Engineer: The target is a YbaY family lipoprotein from Hyphomicrobiales: MIERRTALLCLAAAMASLSGPALAATAVISGTVTYRERVALPPGARLEVKLLDVSLADAPARTLAATTIRPHGGVPIPYRLRIDRSRIRPGHSYALQAQIFVGRQLWFTTTTRHGVFGDGPDMTDIMVQRVASAAGGAR

The starting design is a 72-residue minibinder: EELEYILRAHYEFQKRSEKRKGGSFREDFKKFLERLSKKFPELKPIAEQVLGVPKRSGQVSFWDFMEKFQAQ

The predicted pose of the binder on its target:
């Protein structure tokens, strides 16, 4: 009967050590970016992955989070995107955008919706389309 | 050829939209699609379909445009 008081004191100490970092407020999206073309990316290429809020009518999408990756090889390119979970609201629509730049030039971009945090599966494996003309050859 | 032009033009439109303060995004997006339709008249029916759906984000409207374009 007396051990309940001792357990209560130990529980209070454990609760103090659980007092929380911001980890509960952080979500991580991870996946890959790929394209169908058999084209190696040159040194200095960069991949930008963005989380967009696409809920606002007749307005630009709002960027909630972004990351830049410098690829070390070909596709698929792995990415991790950290998001403040408190910015994810019920009834809003969210999607991922990926773009690959070489210098100031856009080489690849998303052309389809990659929805996340909705009713369906999260579309975290992103396909991008080549911006450059097919006349550039497959070699 | 059309795909490359559309994607580059949309990227330029987005960059201008991000810098612009005030004005109407819907009017700017309409002008963007009209410019595409002037360059490629076959895109006009798609542009009209996309503009006919109210209350969408500009990004969703562009992805809908691309979906319709690529289904041709």
């Amino acid at each position: 009967m007396i051990e309940r008081r001792t357990a209560l004191l130990c529980l209070a100490a454990a609760m103090a050590s659980l007092s929380g970092p911001a980890l509960a407020a952080t979500a991580v999206i991870s996946g890959t970016v790929t394209y169908r073309e058999r084209v190696a990316l040159p040194p200095g290429a960069r991949l930008e992955v963005k989380l967009l809020d696409v809920s606002l009518a007749d307005a630009p999408a709002r960027t909630l989070a972004a990351t830049t990756i410098r690829p070390h090889g070909g596709v698929p390119i792995p990415y991790r995107l950290r998001i403040d979970r408190s910015r994810i609201r019920p009834g809003h629509s969210y999607a991922l955008q990926a773009q690959i730049f070489v210098g100031r030039q856009l080489w690849f971009t998303t052309t389809t919706r990659h929805g996340v945090f909705g009713d369906g599966p999260d579309m975290t494996d992103i396909m991008v389309q080549r911006v450059a003309s097919a006349a550039g050859g497959a070699r | 050829e059309e795909l490359e032009y559309i994607l580059r033009a949309h990227y330029e439109f987005q960059k201008r939209s991000e810098k612009r303060k005030g004005g109407s995004f819907r009017e700017d997006f309409k002008k963007f699609l009209e410019r595409l339709s002037k360059k490629f008249p076959e895109l006009k029916p798609i542009a009209e379909q996309v503009l006919g759906v109210p209350k969408r984000s500009g990004q969703v409207s562009f992805w809908d445009f691309m979906e319709k374009f690529q289904a041709q």

How does it sit on the target?

Analyst: All structures and binding outcomes here are computed predictions, with no measurement behind them. From the binder's first helix, Glu4 lies along target Val131, Ala132 and Ser133, Leu7 rests on Thr109, Thr111 and Val131, and Tyr11 meets Phe101 and Leu106. Binder Phe25, Arg26, Arg56 and Gly58 hold the target loop around Asp58. From the fourth helix, Trp63 covers target Ala95, Thr111, Thr112 and Arg113, flanked by binder Val60 and Met66.

Engineer: Tell me whether Gln70→Arg leaves it binding better or worse than the start.

Analyst: Better, by prediction. Gln70, in the fourth helix, only grazes target Thr111 and Gln129. Arginine forms a hydrogen bond to Thr111, probably because its longer side chain brings a donor within reach. This variant becomes the running best.

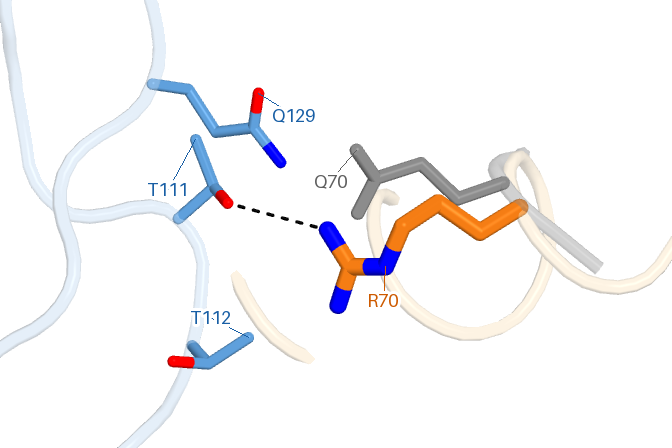
Gln70→Arg beside target Thr111, Thr112 and Gln129, with the old side chain gray, the new one orange and target residues blue. Each close-up shows one of several predicted models, with close polar atoms joined by dashes; the description keeps to bonds found in a majority of the models.

Engineer: Does the Trp63→Phe variant hold on more tightly?

Analyst: Seemingly not; its predicted grip loosens greatly. Phenylalanine still meets target Thr111, Thr112 and Arg113 but loses Val54 and Ala95, which tryptophan reaches in the running best. New contacts from binder Ser57 and Gln59 don't compensate. The smaller ring apparently cannot span this patch, and Trp63 stays.

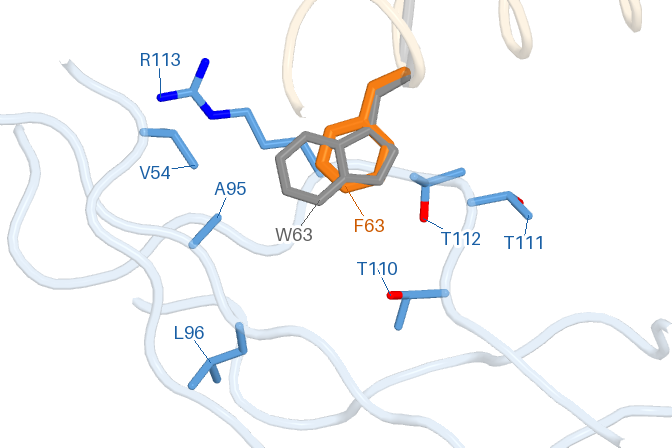
Trp63→Phe among target Val54, Ala95, Thr111, Thr112 and Arg113.

Engineer: What's the binding outcome of Phe25→Trp/Arg70→Leu?

Analyst: A large predicted reduction. At position 25, in the second helix, tryptophan lies against target Asp58, Ala59 and Pro60, as phenylalanine does. Leucine's side chain cannot replace Arg70's hydrogen bond and hardly reaches target Thr111. That is the visible loss, though the bulkier ring may share the blame.

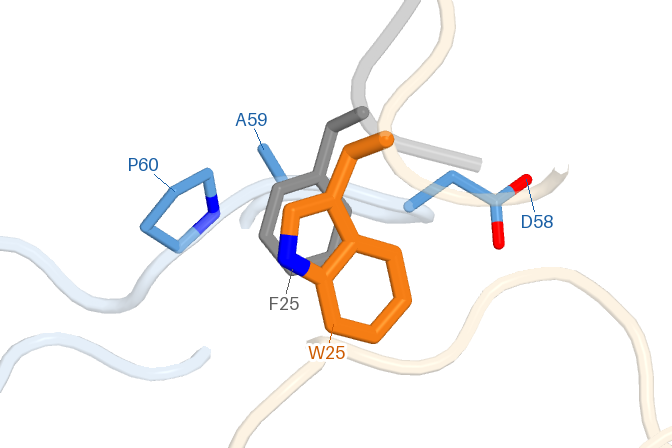
Phe25→Trp beside target Asp58, Ala59 and Pro60.

Engineer: Is Glu4→Trp better or worse than the running best?

Analyst: Far worse, as modelled. Glu4 rests against target Val131, whereas the variant has no reliable placement on the target. A bulky ring may fit poorly near the start of the first helix, but there are no contacts to confirm that.

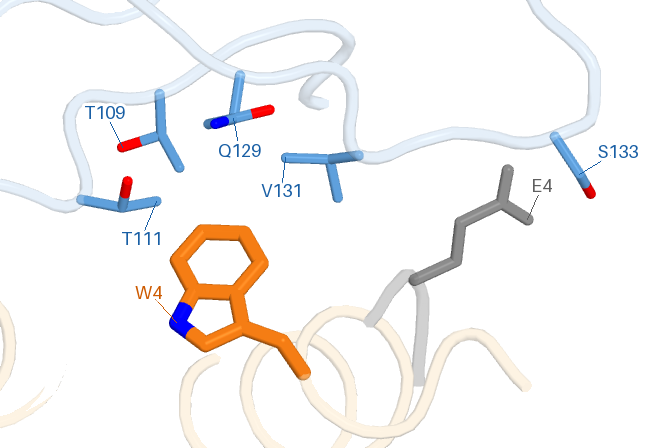
Glu4→Trp laid onto the earlier design's pose, near target Gln129, Val131 and Ser133.

Engineer: Does Arg56→Lys tighten the hold?

Analyst: Seemingly not; the computed grip loosens. Either residue in this binder loop carries a positive charge and makes a backbone-to-backbone hydrogen bond with target Asp58. The contacts don't explain the loss.

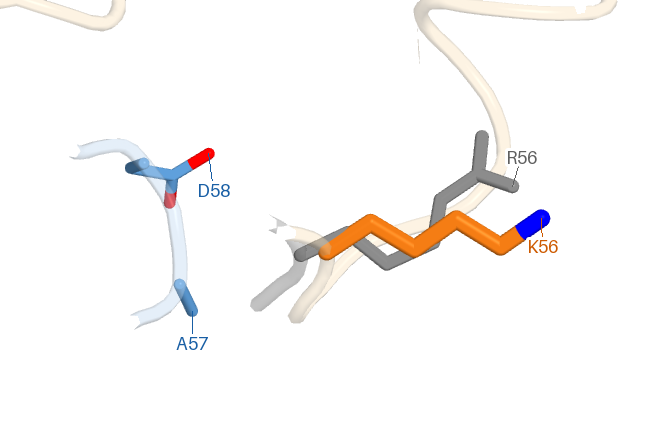
Arg56→Lys beside target Ala57 and Asp58.

Engineer: What does Met66→Glu do to binding?

Analyst: It brings a large predicted reduction. Met66 leans on target Thr111 from the fourth helix, and with glutamate no dependable complex emerges. The likely cost is placing a charge where a flexible, nonpolar side chain covers the target's surface.

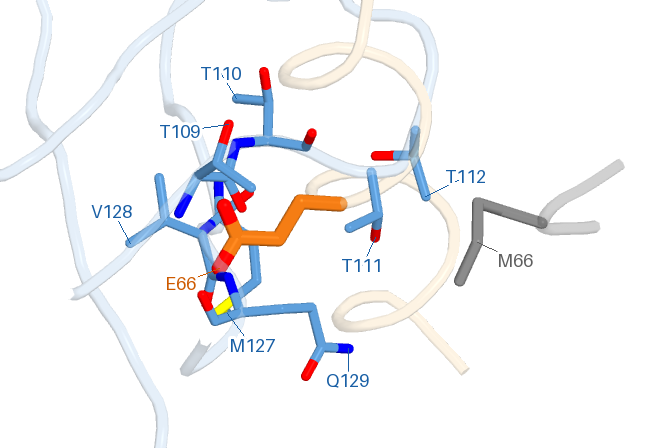
Met66→Glu laid onto the earlier design's pose, near target Thr111, Thr112 and Gln129.

Engineer: Tell me whether Leu7→Glu/Trp63→Gln binds better or worse.

Analyst: Far worse, in the prediction. Binder Leu7 and Trp63 converge on target Thr111 from different helices, and the variant has no trustworthy pose. Making both polar plausibly removes too much nonpolar packing, though their effects can't be separated.

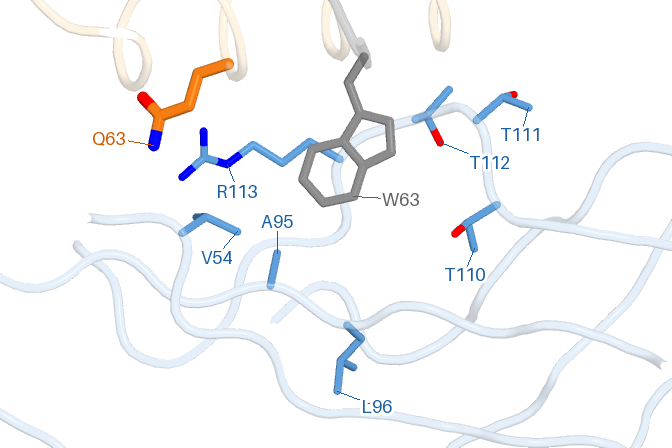
Trp63→Gln laid onto the earlier design's pose, among target Ala95, Thr111 and Arg113.

Engineer: Does the Phe25→Met variant grip more tightly?

Analyst: Apparently not; its modelled hold weakens. Methionine still touches target Asp58, Ala59 and Pro60 and adds a backbone hydrogen bond to Asp58, while binder Ser57 and Gln59 gain contact with target Val54. However, Asp58 loses its salt bridge to binder Arg26 and its backbone bond to binder Arg56. The ring may help position those neighbors.

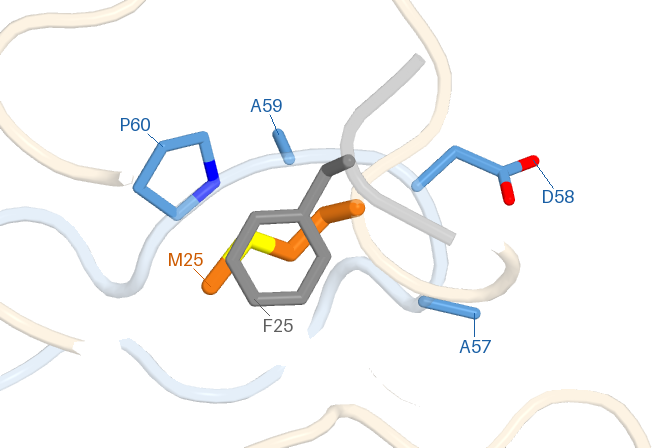
Phe25→Met beside target Ala57, Asp58, Ala59 and Pro60.

Engineer: What's the outcome of Arg8→Glu/Gln59→Glu?

Analyst: A reduction in predicted binding. Both original residues only skim the target. Glu8, in the first helix, settles on target Val131, and Glu59, in the fourth, touches target Ala61 and hydrogen-bonds to its backbone. Those gains don't explain the drop; the added negative charge may be responsible.

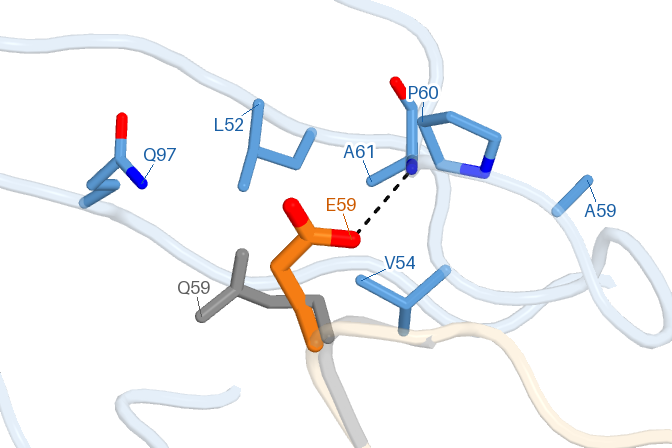
Gln59→Glu near target Leu52, Val54, Ala61 and Gln97.

Engineer: Does Leu3→Val/Gly58→Pro leave binding better or worse?

Analyst: Better, as computed. Valine gives up Leu3's faint contact with target Gln129. Proline, at the start of the fourth helix, loses glycine's backbone bond to target Ala59, and binder Phe25 and Arg56 lose contacts with target Asp58. In exchange, binder Gln59 settles against target Val54 and Ala61, and binder Val60 against target Arg113. Proline's rigidity may steady the helix, but neither change is isolated. Both join Arg70 in the running best.

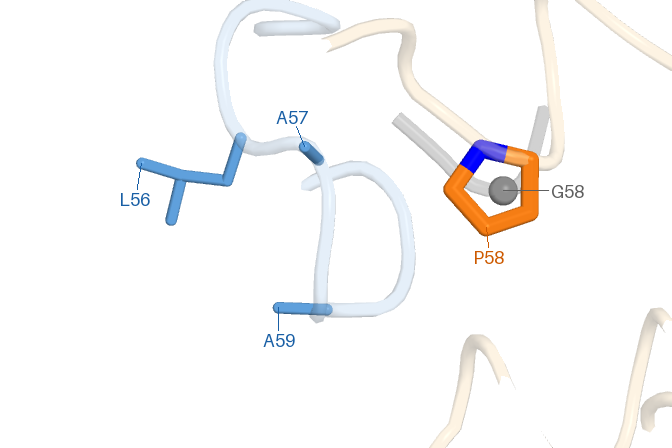
Gly58→Pro beside target Leu56, Ala57 and Ala59.

Engineer: Does Trp63→Val hold the target more firmly?

Analyst: Seemingly not; the predicted grip is far looser. Valine keeps target Thr112 and Arg113 but loses Ala95 and Thr111. Binder Leu7, Gln59 and Val60 also shed contacts, although Ser57 and Arg70 gain hydrogen bonds. As with phenylalanine, insufficient reach is the likely problem.

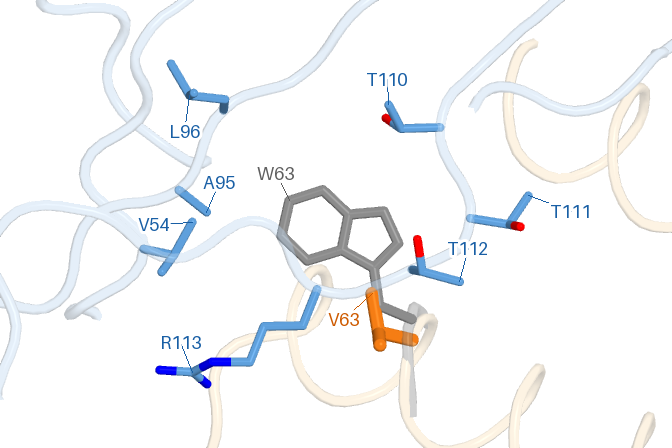
Trp63→Val among target Ala95, Thr111, Thr112 and Arg113.

Engineer: What's the binding outcome of Glu4→Gln/Lys55→Glu/Val60→Glu/Phe69→Ala?

Analyst: A large predicted reduction, with no convincing bound arrangement. In the running best, Glu4 meets target Val131 and Ala132, and Val60 meets target Val54 and Arg113. Binder Lys55, in a loop, just brushes target Ala57, and binder Phe69 has no stable contact. Extra negative charge or lost support within the binder could matter, but no single change can be blamed.

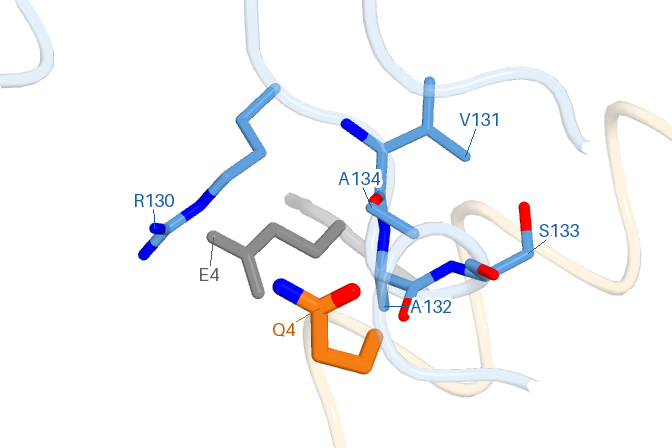
Glu4→Gln laid onto the earlier design's pose, near target Arg130, Val131 and Ala132.

Engineer: Tell me whether Tyr11→Trp binds better or worse than the running best.

Analyst: Neither; predicted binding looks about equal. Both rings rest on target Phe101 and Leu106, so this nonpolar strand surface seems to accept either. Binder Glu4 slips off target Val131, and the running best keeps Tyr11.

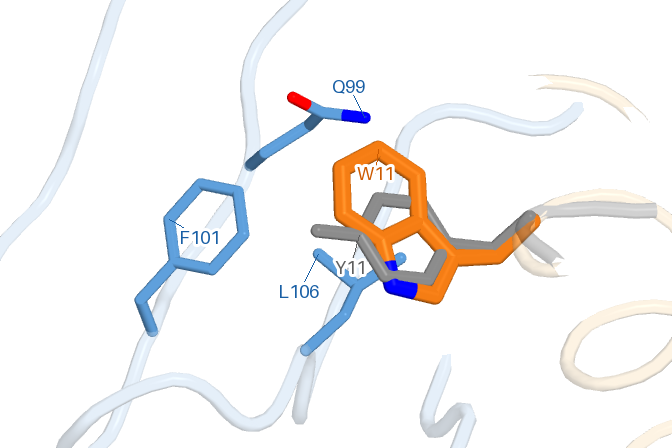
Tyr11→Trp beside target Gln99, Phe101 and Leu106.

Engineer: Does Leu7→Ala/Ser37→Ala/Val60→Gln/Trp63→Tyr hold on more tightly?

Analyst: Seemingly yes; predicted binding improves. Tyr63 preserves tryptophan's coverage of target Ala95, Thr111, Thr112 and Arg113, perhaps because its hydroxyl supplies reach that phenylalanine lacks. Gln60 keeps target Val54 and trades packing against Arg113 for a hydrogen bond from its own backbone. Ala7 retains target Val131 but releases Thr109 and Thr111, while position 37, in the second helix, stays off the interface.

Elsewhere, binder Val3 gains target Gln129, and binder Glu4 gains target Arg130 while nearing the like-charged Glu37. Binder Ser57 and Glu67 lose some packing. The credit can't be divided, and all four changes carry forward.

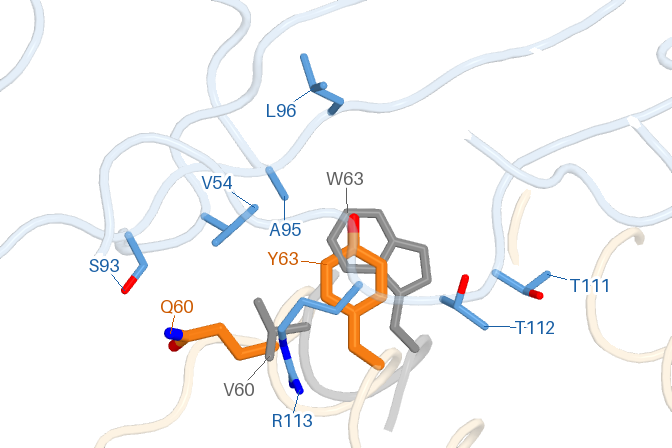
Trp63→Tyr and Val60→Gln among target Val54, Ala95, Thr111, Thr112 and Arg113.

Engineer: What comes of Pro58→Leu/Tyr63→Arg?

Analyst: A steep fall in predicted binding, with the pose left uncertain. Pro58 only skirts target Leu56 and Ala57, so replacing it may chiefly affect the binder's backbone. Arginine removes the ring at 63 and could repel target Arg113. Either change might contribute.

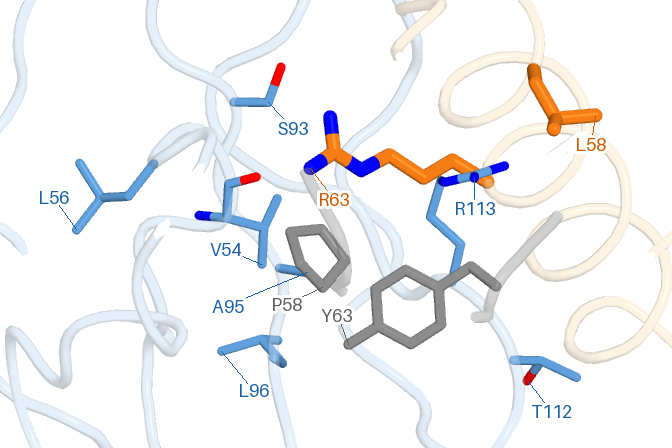
Tyr63→Arg and Pro58→Leu laid onto the earlier design's pose, near target Leu56, Ala95 and Arg113.

Engineer: Is Tyr11→Trp/Ser24→Tyr/Ser57→Phe/Tyr63→Asp better or worse?

Analyst: Far worse by prediction, without a credible docking position. In the running best, the binder's loop residues Ser24 and Ser57 hydrogen-bond to target Asp58 and the Val54 backbone, respectively. Large rings may disrupt those bonds, and aspartate is unlikely to cover Tyr63's patch. Tyr11→Trp alone is neutral in an earlier design, so suspicion falls on the other changes.

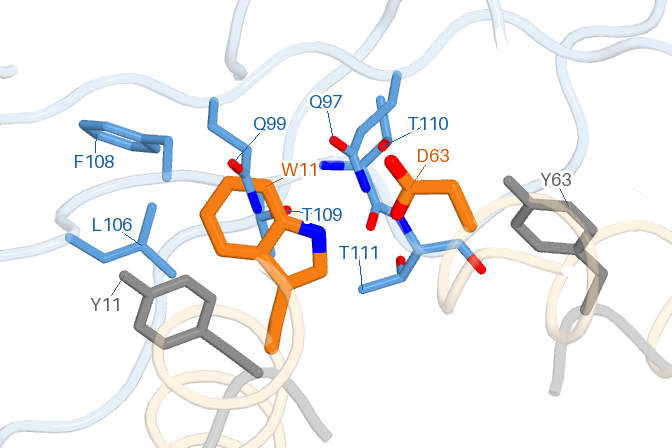
Tyr63→Asp and Tyr11→Trp laid onto the earlier design's pose, near target Leu106, Thr109 and Thr111.

Engineer: Does Phe25→Tyr give a tighter hold?

Analyst: Seemingly not; the modelled grip stays similar. Both residues lie on target Ala59 and Pro60 and hydrogen-bond to Asp58 through their backbone. The hydroxyl adds no evident contact, so Phe25 stays.

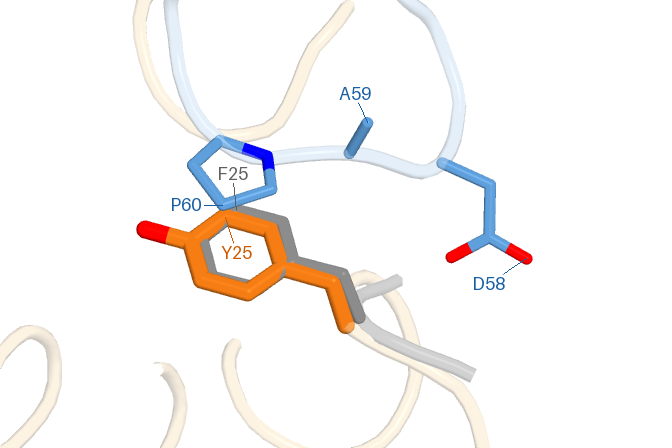
Phe25→Tyr beside target Asp58, Ala59 and Pro60.

Engineer: Which design is best overall?

Analyst: The one carrying Leu3→Val/Leu7→Ala/Ser37→Ala/Gly58→Pro/Val60→Gln/Trp63→Tyr/Gln70→Arg: EEVEYIARAHYEFQKRSEKRKGGSFREDFKKFLERLAKKFPELKPIAEQVLGVPKRSPQQSFYDFMEKFRAQ

It is predicted to bind far better than the start, with a confidently modelled interface.

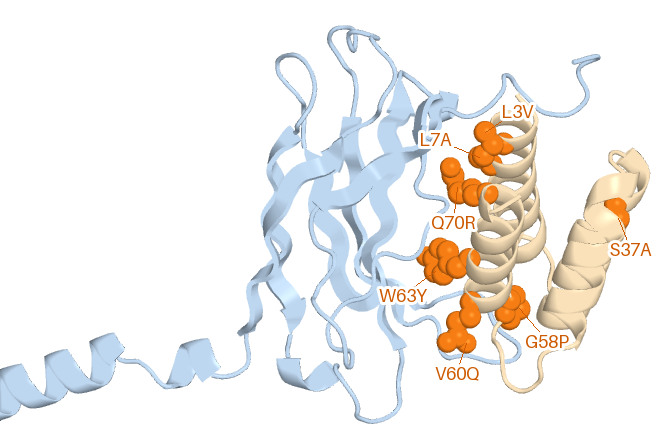
The whole final complex, with the target pale blue, the binder pale orange and side chains that differ from the start as orange spheres.

Engineer: What does this target want from a binder?

Analyst: The predictions favor a long aromatic side chain, tryptophan or tyrosine, at binder position 63, spanning target Ala95 and Thr111 through Arg113. Nearby, they favor nonpolar Met66 against target Thr111 and a long hydrogen-bond donor at 70, where the final arginine bonds to target Thr111 and Gln129. Binder Asp64 and Glu67 complete that face with salt bridges to target Arg113.

At the target's Asp58 loop, phenylalanine or tyrosine suits binder position 25, flanked by hydrogen bonds from Ser24 and Arg26, and arginine fares better than lysine at 56. In the first helix, tyrosine or tryptophan at 11 covers target Leu106, while binder Glu4, Ala7 and Arg8 gather around target Val131. Binder Pro58 and Gln60 look useful, though only as parts of combined changes.

The predictions argue against phenylalanine or valine at 63, methionine at 25, tryptophan at 4 and glutamate at 66. Combinations that put new acidic side chains on the binding face also fare poorly, even when they add contacts.